Reshaping a minibinder against an Aha1-like domain

The target was an Activator of Hsp90 ATPase homologue 1/2-like C-terminal domain-containing protein from unclassified Thermoplasmatales, possibly just one domain of it. Its site combined a strand near the N terminus, a neighbouring hairpin and one face of the C-terminal helix.

Target sequence: MKSTLKKGVTIKKRPEAVWKALTDPAMTKRWIMGLEVSSEWVAGGPITRKGFKDGNEIIHKGTIRSAEVLKTLQFTDFGMELGLYDTPENYTRITYNLSFNGSGTMLSVVEDHFNGNEKRYKDAEAFWEAVLSELKRTVES

Starting binder, 64 residues: QKKTAQELLREFFEMMKEQGKKLTKNEFLKDFFDYLENNPDYDPDHTPFSWSDLDEEELEFLIQ

Co-folded model of the target and the binder:
Amino acid sequence: MKSTLKKGVTIKKRPEAVWKALTDPAMTKRWIMGLEVSSEWVAGGPITRKGFKDGNEIIHKGTIRSAEVLKTLQFTDFGMELGLYDTPENYTRITYNLSFNGSGTMLSVVEDHFNGNEKRYKDAEAFWEAVLSELKRTVES
Amino acid sequence: QKKTAQELLREFFEMMKEQGKKLTKNEFLKDFFDYLENNPDYDPDHTPFSWSDLDEEELEFLIQ
Repeated sequence: MKSTLKKGVTIKKRPEAVWKALTDPAMTKRWIMGLEVSSEWVAGGPITRKGFKDGNEIIHKGTIRSAEVLKTLQFTDFGMELGLYDTPENYTRITYNLSFNGSGTMLSVVEDHFNGNEKRYKDAEAFWEAVLSELKRTVES
Repeated sequence: QKKTAQELLREFFEMMKEQGKKLTKNEFLKDFFDYLENNPDYDPDHTPFSWSDLDEEELEFLIQ
């Protein structure tokens, strides 16, 4: 089983537009299956992503590890709906990296620290496959 | 016929590996984006791509 999930998506917009899509709750609501992001974007501070699915609240929470505007955003993630104990070994780490080539932005998404949880890895793989297409469509529209 | 970013990724990786390139992750992804934009067979509607499947040992030699 793979231990690190690595996805990329090309977006024909400047890094500023991609960064806004990652950090603005109105934007994240459009591409992360209705989840609104909230954070002050400072290392050590909290990050939450909240929404509803079928009348059930979906809450993901974690801590900002680093935030370099227009370049990198790294945070830990735990979903309250996972059916797991809220303990450090059940948090994954998500890393966004933006690479501008002069005409568009390559967004890299890396998720790791699955801690041997095959189901969570497979669920994350399907999740990113779906939402990154929506991210591209949302930003490029 | 048209190709997705996923289909072109292996091709690009093998090219870089054969050239003995040593790249940072950001350089690899940026150069891959240039490769896609300059490839007439690329279908930009087929994204995202996964690079989890590349051999981690090969990636370590290519990406620093």

Initially, the binder's second helix lay against the target hairpin around N101 and M106, while its short strand and the following loop paired with target K6 and G8. Each candidate was built from, and compared with, the incumbent, the best design so far. All structures and verdicts here came from prediction, and none from experiment.

1. N26D, L29I, K30R and Y42F together were predicted to be damaging. Binder Y42 had hydrogen-bonded to target T10, which phenylalanine's side chain cannot do. K30 had rested on target N101, while N26 and L29 only grazed the site. The candidate could not be placed confidently, so the responsible swap remained unknown.

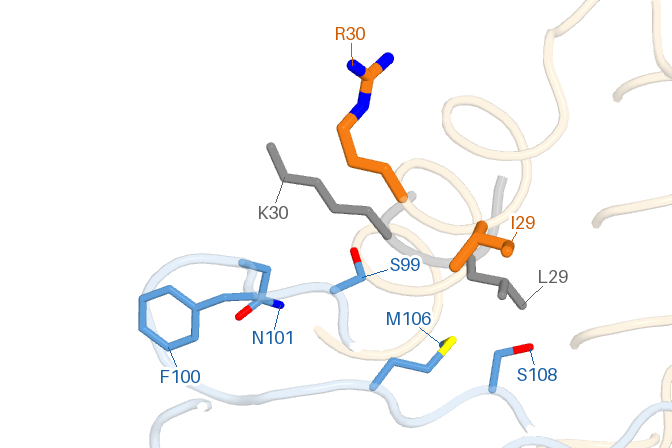
L29I and K30R near target S99, N101 and M106, with old side chains gray, new ones orange and target residues blue. These views use one predicted model apiece and draw its polar contacts as dashes; the text counts only contacts that most of the models share.

2. With N26H, E37T, T47Y and D53Q, the binder was far less likely to bind, by the model. Binder E37 and D53 had formed salt bridges with target K12 and K2, and the backbone of T47 had bonded to target S133. Both acids were now neutral and position 47 much bulkier, but no reliable pose showed which mattered.

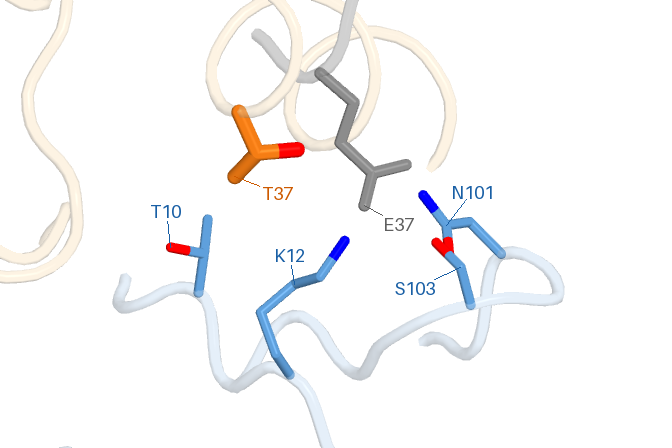
E37T, laid onto the earlier design's pose, with target T10, K12, N101 and S103.

3. F32N with P48L was predicted to be damaging. Binder F32 had skimmed target M106, and P48 had sat against E129 and L132 on the target helix. Leucine may have crowded that spot, or asparagine may have weakened the binder's own packing, but the placement was too uncertain to tell.

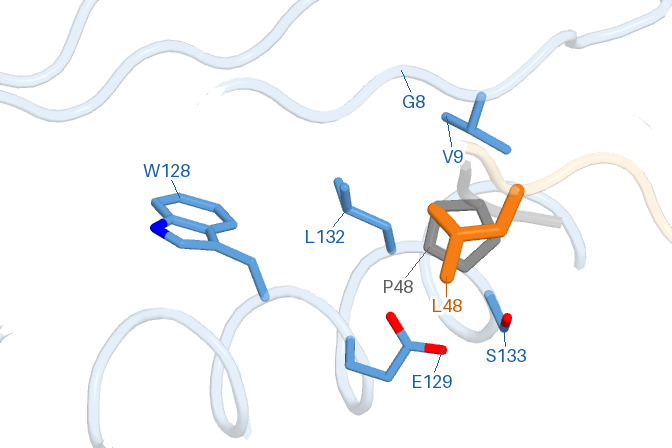
P48L beside target V9, E129, L132 and S133.

4. F33Y and P48G were predicted to be severely damaging. Binder F33 had nestled among target T10, N101, G104, T105 and M106, where an added hydroxyl might fit poorly. Glycine removed the ring that met the target helix and could have loosened the binder's strand. Neither idea could be checked without a trustworthy pose.

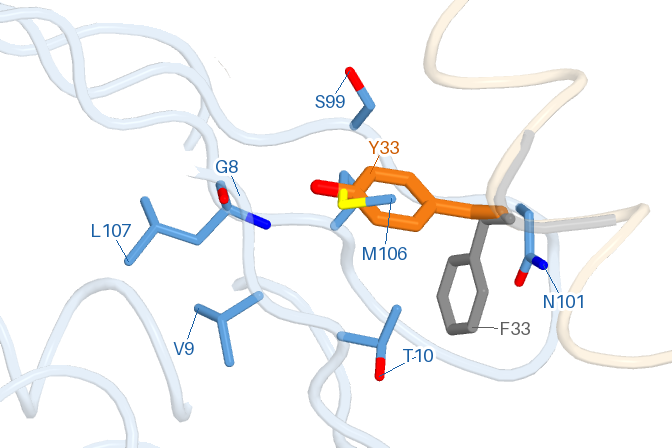
F33Y, superimposed on the earlier design's pose, with target T10, N101 and M106.

5. K25I, Y42N, F49P and E56D left the binder much less likely to bind, by the model. Binder F49 had paired its backbone with target G8 and leaned on M106. Proline lacks an amide hydrogen and suits strand pairing badly, making it the natural suspect, although Y42's link to target T10 was also at stake. The model settled on no convincing arrangement.

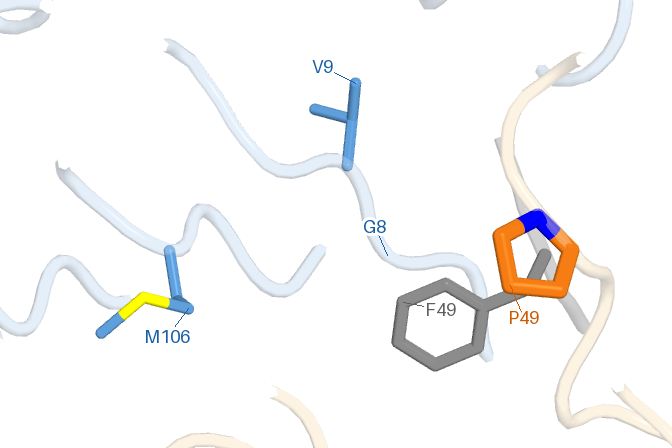
F49P facing target G8, V9 and M106.

6. P48T and W51F were predicted to be strongly advantageous, and this candidate became the incumbent. Binder T48 kept proline's contacts with target E129 and L132, reached K7, and added hydrogen bonds to S133 and the E129 backbone. Threonine favors strands and carries a hydroxyl, which plausibly suited this junction of strand and helix. F51 retained the backbone bond to target K6 but lost tryptophan's packing against K6 and K7. Meanwhile, binder F33 moved from target M106 toward I11 and K12. Neither swap was tested alone.

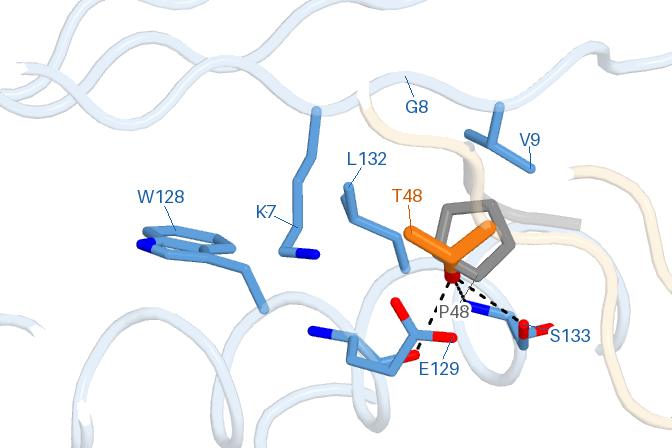
P48T among target K7, E129, L132 and S133.

7. K25D, L29D, E37M and T47A made the binder more likely to bind, by the model, and all were carried forward. The pose shifted. Where leucine had touched target S99 and M106, D29 kept M106 while forming a salt bridge with K6 and a hydrogen bond to S108. A47 exchanged threonine's bonds to target S133 for backbone pairing with T10, extending the strand interaction. M37 lay against target N101, giving up glutamate's salt bridges to K12 and K136 but also its unfavorable proximity to E140. Binder F33 settled against target S99, F100 and N101, and D25 made no lasting contact. The gain belonged to the set as a whole.

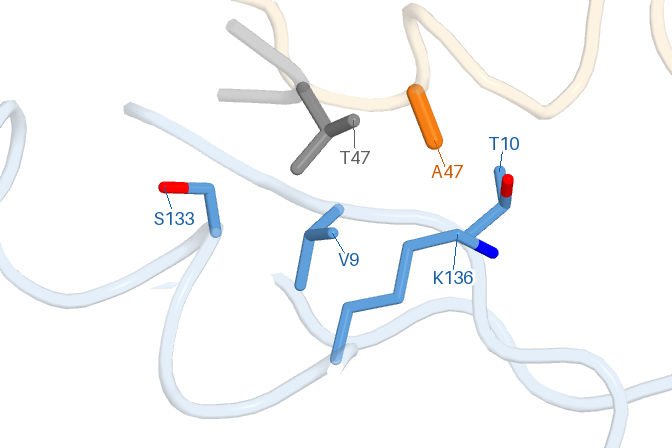
T47A next to target V9, T10, S133 and K136.

8. For D34N, M37K, A47L and E56D, the prediction was heavy damage. Binder L47 still touched target K136 but lost the backbone pairing with T10, perhaps because its bulk held the strands apart. New hydrogen bonds from K37 to the target N101 backbone and from D56 to S3 did not compensate. Position 34 stayed peripheral.

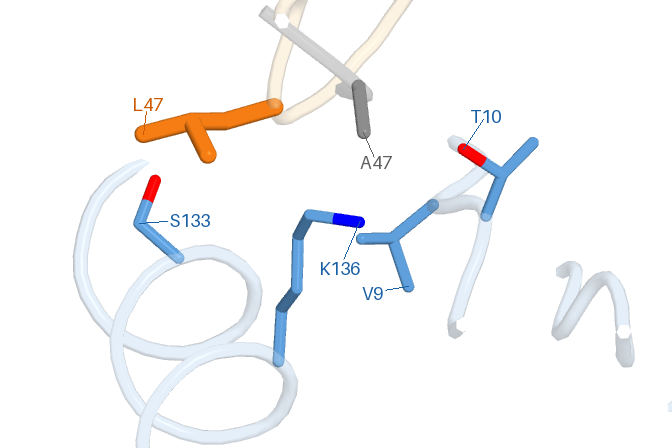
A47L alongside target V9, T10 and K136.

9. D29L plus F33H lowered the modelled likelihood of binding. Leucine kept contact with target M106 but could not reproduce aspartate's bonds to K6 and S108, although binder D25 took over the salt bridge. The smaller, more polar H33 lost target S99 and F100. Either loss could have accounted for the decline.

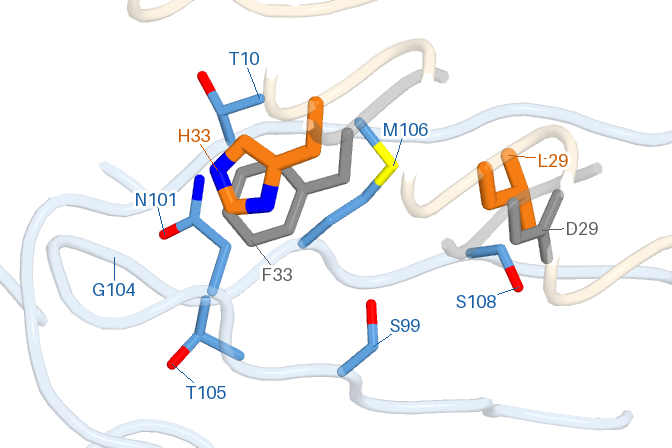
F33H and D29L with target T10, S99, N101, M106 and S108.

10. D34N and F49M were predicted to be highly damaging. Binder M49 preserved the backbone bond to target G8 and contact with V9, but no longer reached M106. Glycine leaves an open patch on a strand, which a flat ring probably covered better than a flexible chain. Hydrogen bonds from binder D29 to target S108 and from S50 to K7 also vanished. N34 scarcely met the target, though the lost charge could have contributed.

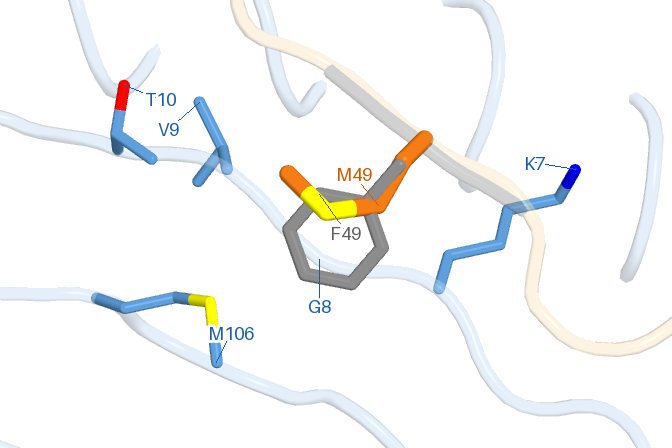
F49M over target G8, V9 and M106.

11. E18A and K21A were predicted to be tolerated, with essentially no change, and were not retained. These positions, in the binder's first helix and the following loop, had no persistent target contact before or after.

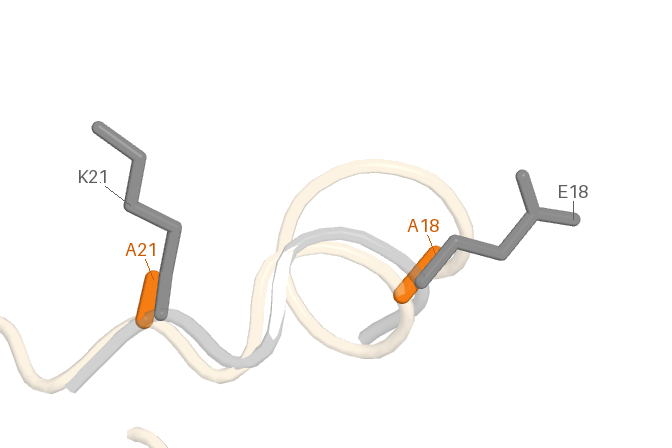
E18A and K21A, with no target residue close enough to draw.

12. With M37I and F51L, binding became less likely, by the model. The branched I37 only brushed target N101, where methionine had packed. L51 kept both backbone and packing contacts with target K6, so its contacts revealed no defect. Elsewhere, binder F32 lost target M106 and F49 lost V9, suggesting a looser hydrophobic centre.

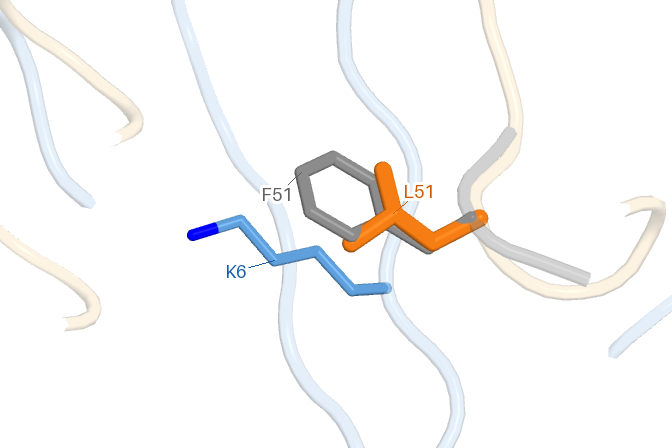
F51L against target K6.

13. M37Y and F51Y proved damaging in the prediction. Binder Y37 lay on target T10 and S103 instead of N101, while Y51 met target K6 just as phenylalanine had. The bond from binder D29 to target S108 and the contact of F32 with M106 disappeared, possibly because the larger residue at 37 nudged the helix.

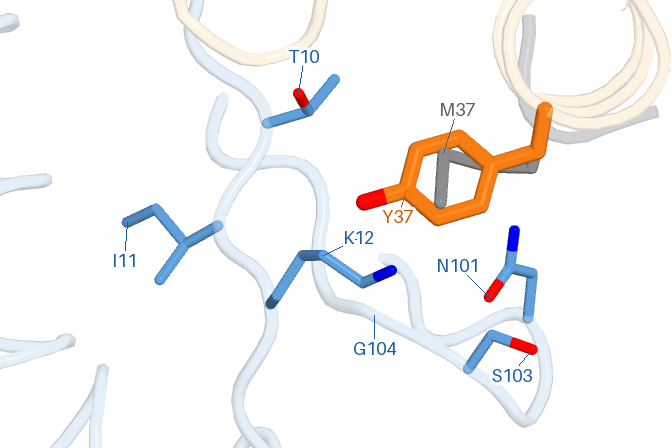
M37Y near target T10, N101 and S103.

14. K22R and D53E left the predicted likelihood of binding about the same, and the incumbent stood. Both swaps conserved charge in binder loops, and neither position engaged the target steadily in this pose.

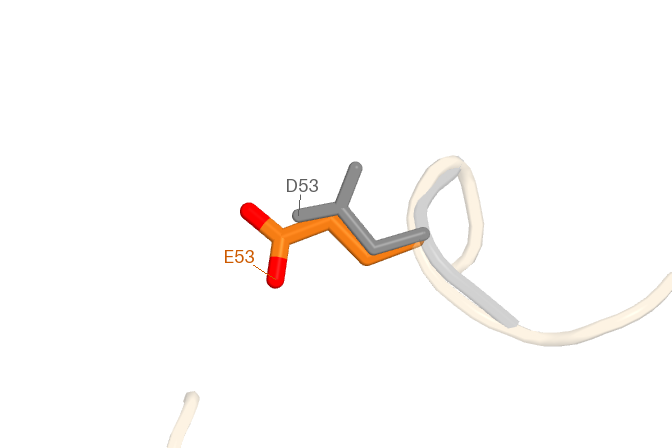
D53E, with no target residue near enough to show.

15. F32K and F33L made the binder far less likely to bind, by the model. Binder K32 still reached target M106 but brought a positive charge close to K6, and D29 lost its bonds to target K6 and S108. Repulsion may have disrupted that polar cluster. L33 retained most of phenylalanine's neighbours, losing target S99.

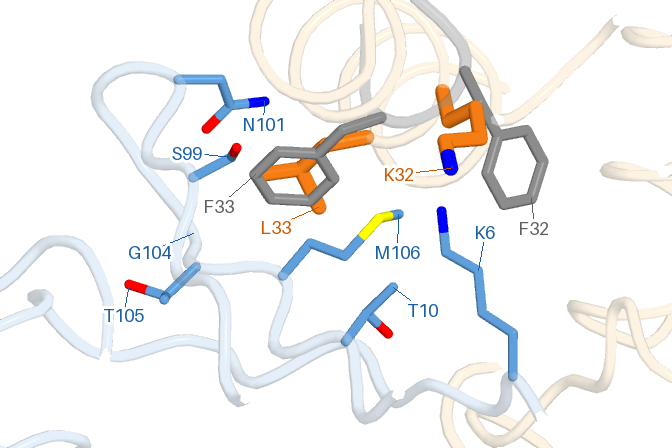
F33L and F32K with target K6, T10, S99 and M106.

16. F32Y, F33Y, F49Q and S50L were predicted to do major damage. Binder Y32 stayed on target M106, and Y33 gained hydrogen bonds to the G104 and T105 backbone while losing S99 and F100. The strand changed more. Q49 lost its pairing with target G8, L50 left K7 for the surface F49 had covered, and F51 lost its backbone bond to K6. This looked like a slip in strand register.

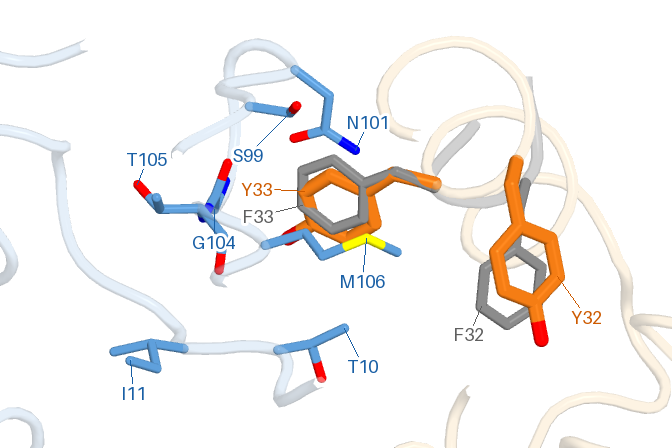
F33Y and F32Y around target T10, G104, T105 and M106.

17. K22R, D29I, M37E and A47S reduced the chance of binding, by the model. Binder E37 formed a salt bridge with target K12 and bonded to S103, while S47 kept the T10 pairing and added hydrogen bonds to T10 and K136. However, I29 lost aspartate's links to target K6 and S108, with D25 again stepping in at K6, and F33 lost target F100. Those losses apparently outweighed the new bonds. R22 remained out of contact.

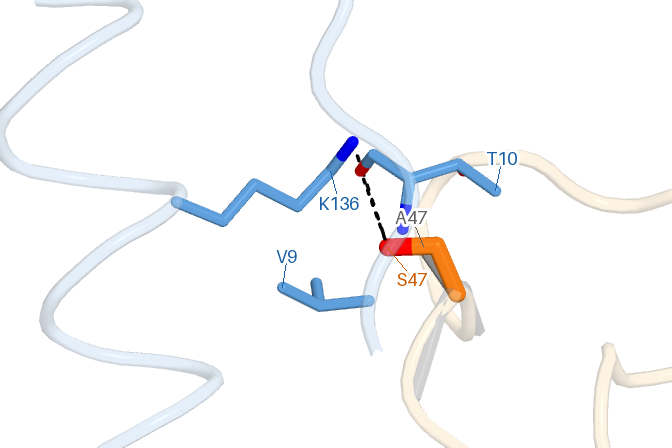
A47S beside target V9, T10 and K136.

The best design overall was candidate 7, carrying K25D, L29D, E37M, T47A, P48T and W51F. It had a confidently modelled interface and was far more likely to bind than the start, by the model.

Final sequence: QKKTAQELLREFFEMMKEQGKKLTDNEFDKDFFDYLMNNPDYDPDHATFSFSDLDEEELEFLIQ

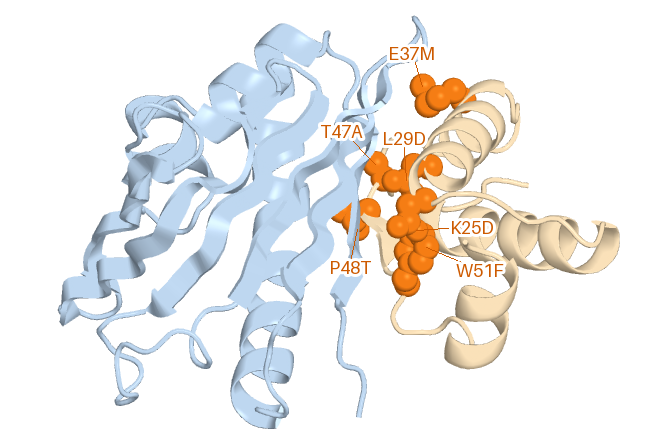
The final complex, with the target pale blue, the binder pale orange and side chains that differ from the start as orange spheres.

For this target, the predictions favored a binder strand paired through positions 47, 49 and 51 with target T10, G8 and K6. They preferred a small residue at 47, threonine at 48 against target V9 and L132, and phenylalanine at 49 and 51. Around these, binder Y42, S50 and S52 supplied hydrogen bonds to target T10, K7 and E125.

On the binder helix, they favored phenylalanines at 32 and 33 over target M106 and its hairpin, aspartate at 29 for K6 and S108, and methionine at 37 against N101. They argued against bulk at 47, losing the ring at 49, a hydrophobic residue at 29 and positive charge beside target K6. Because swaps always came in groups, each preference remained an inference.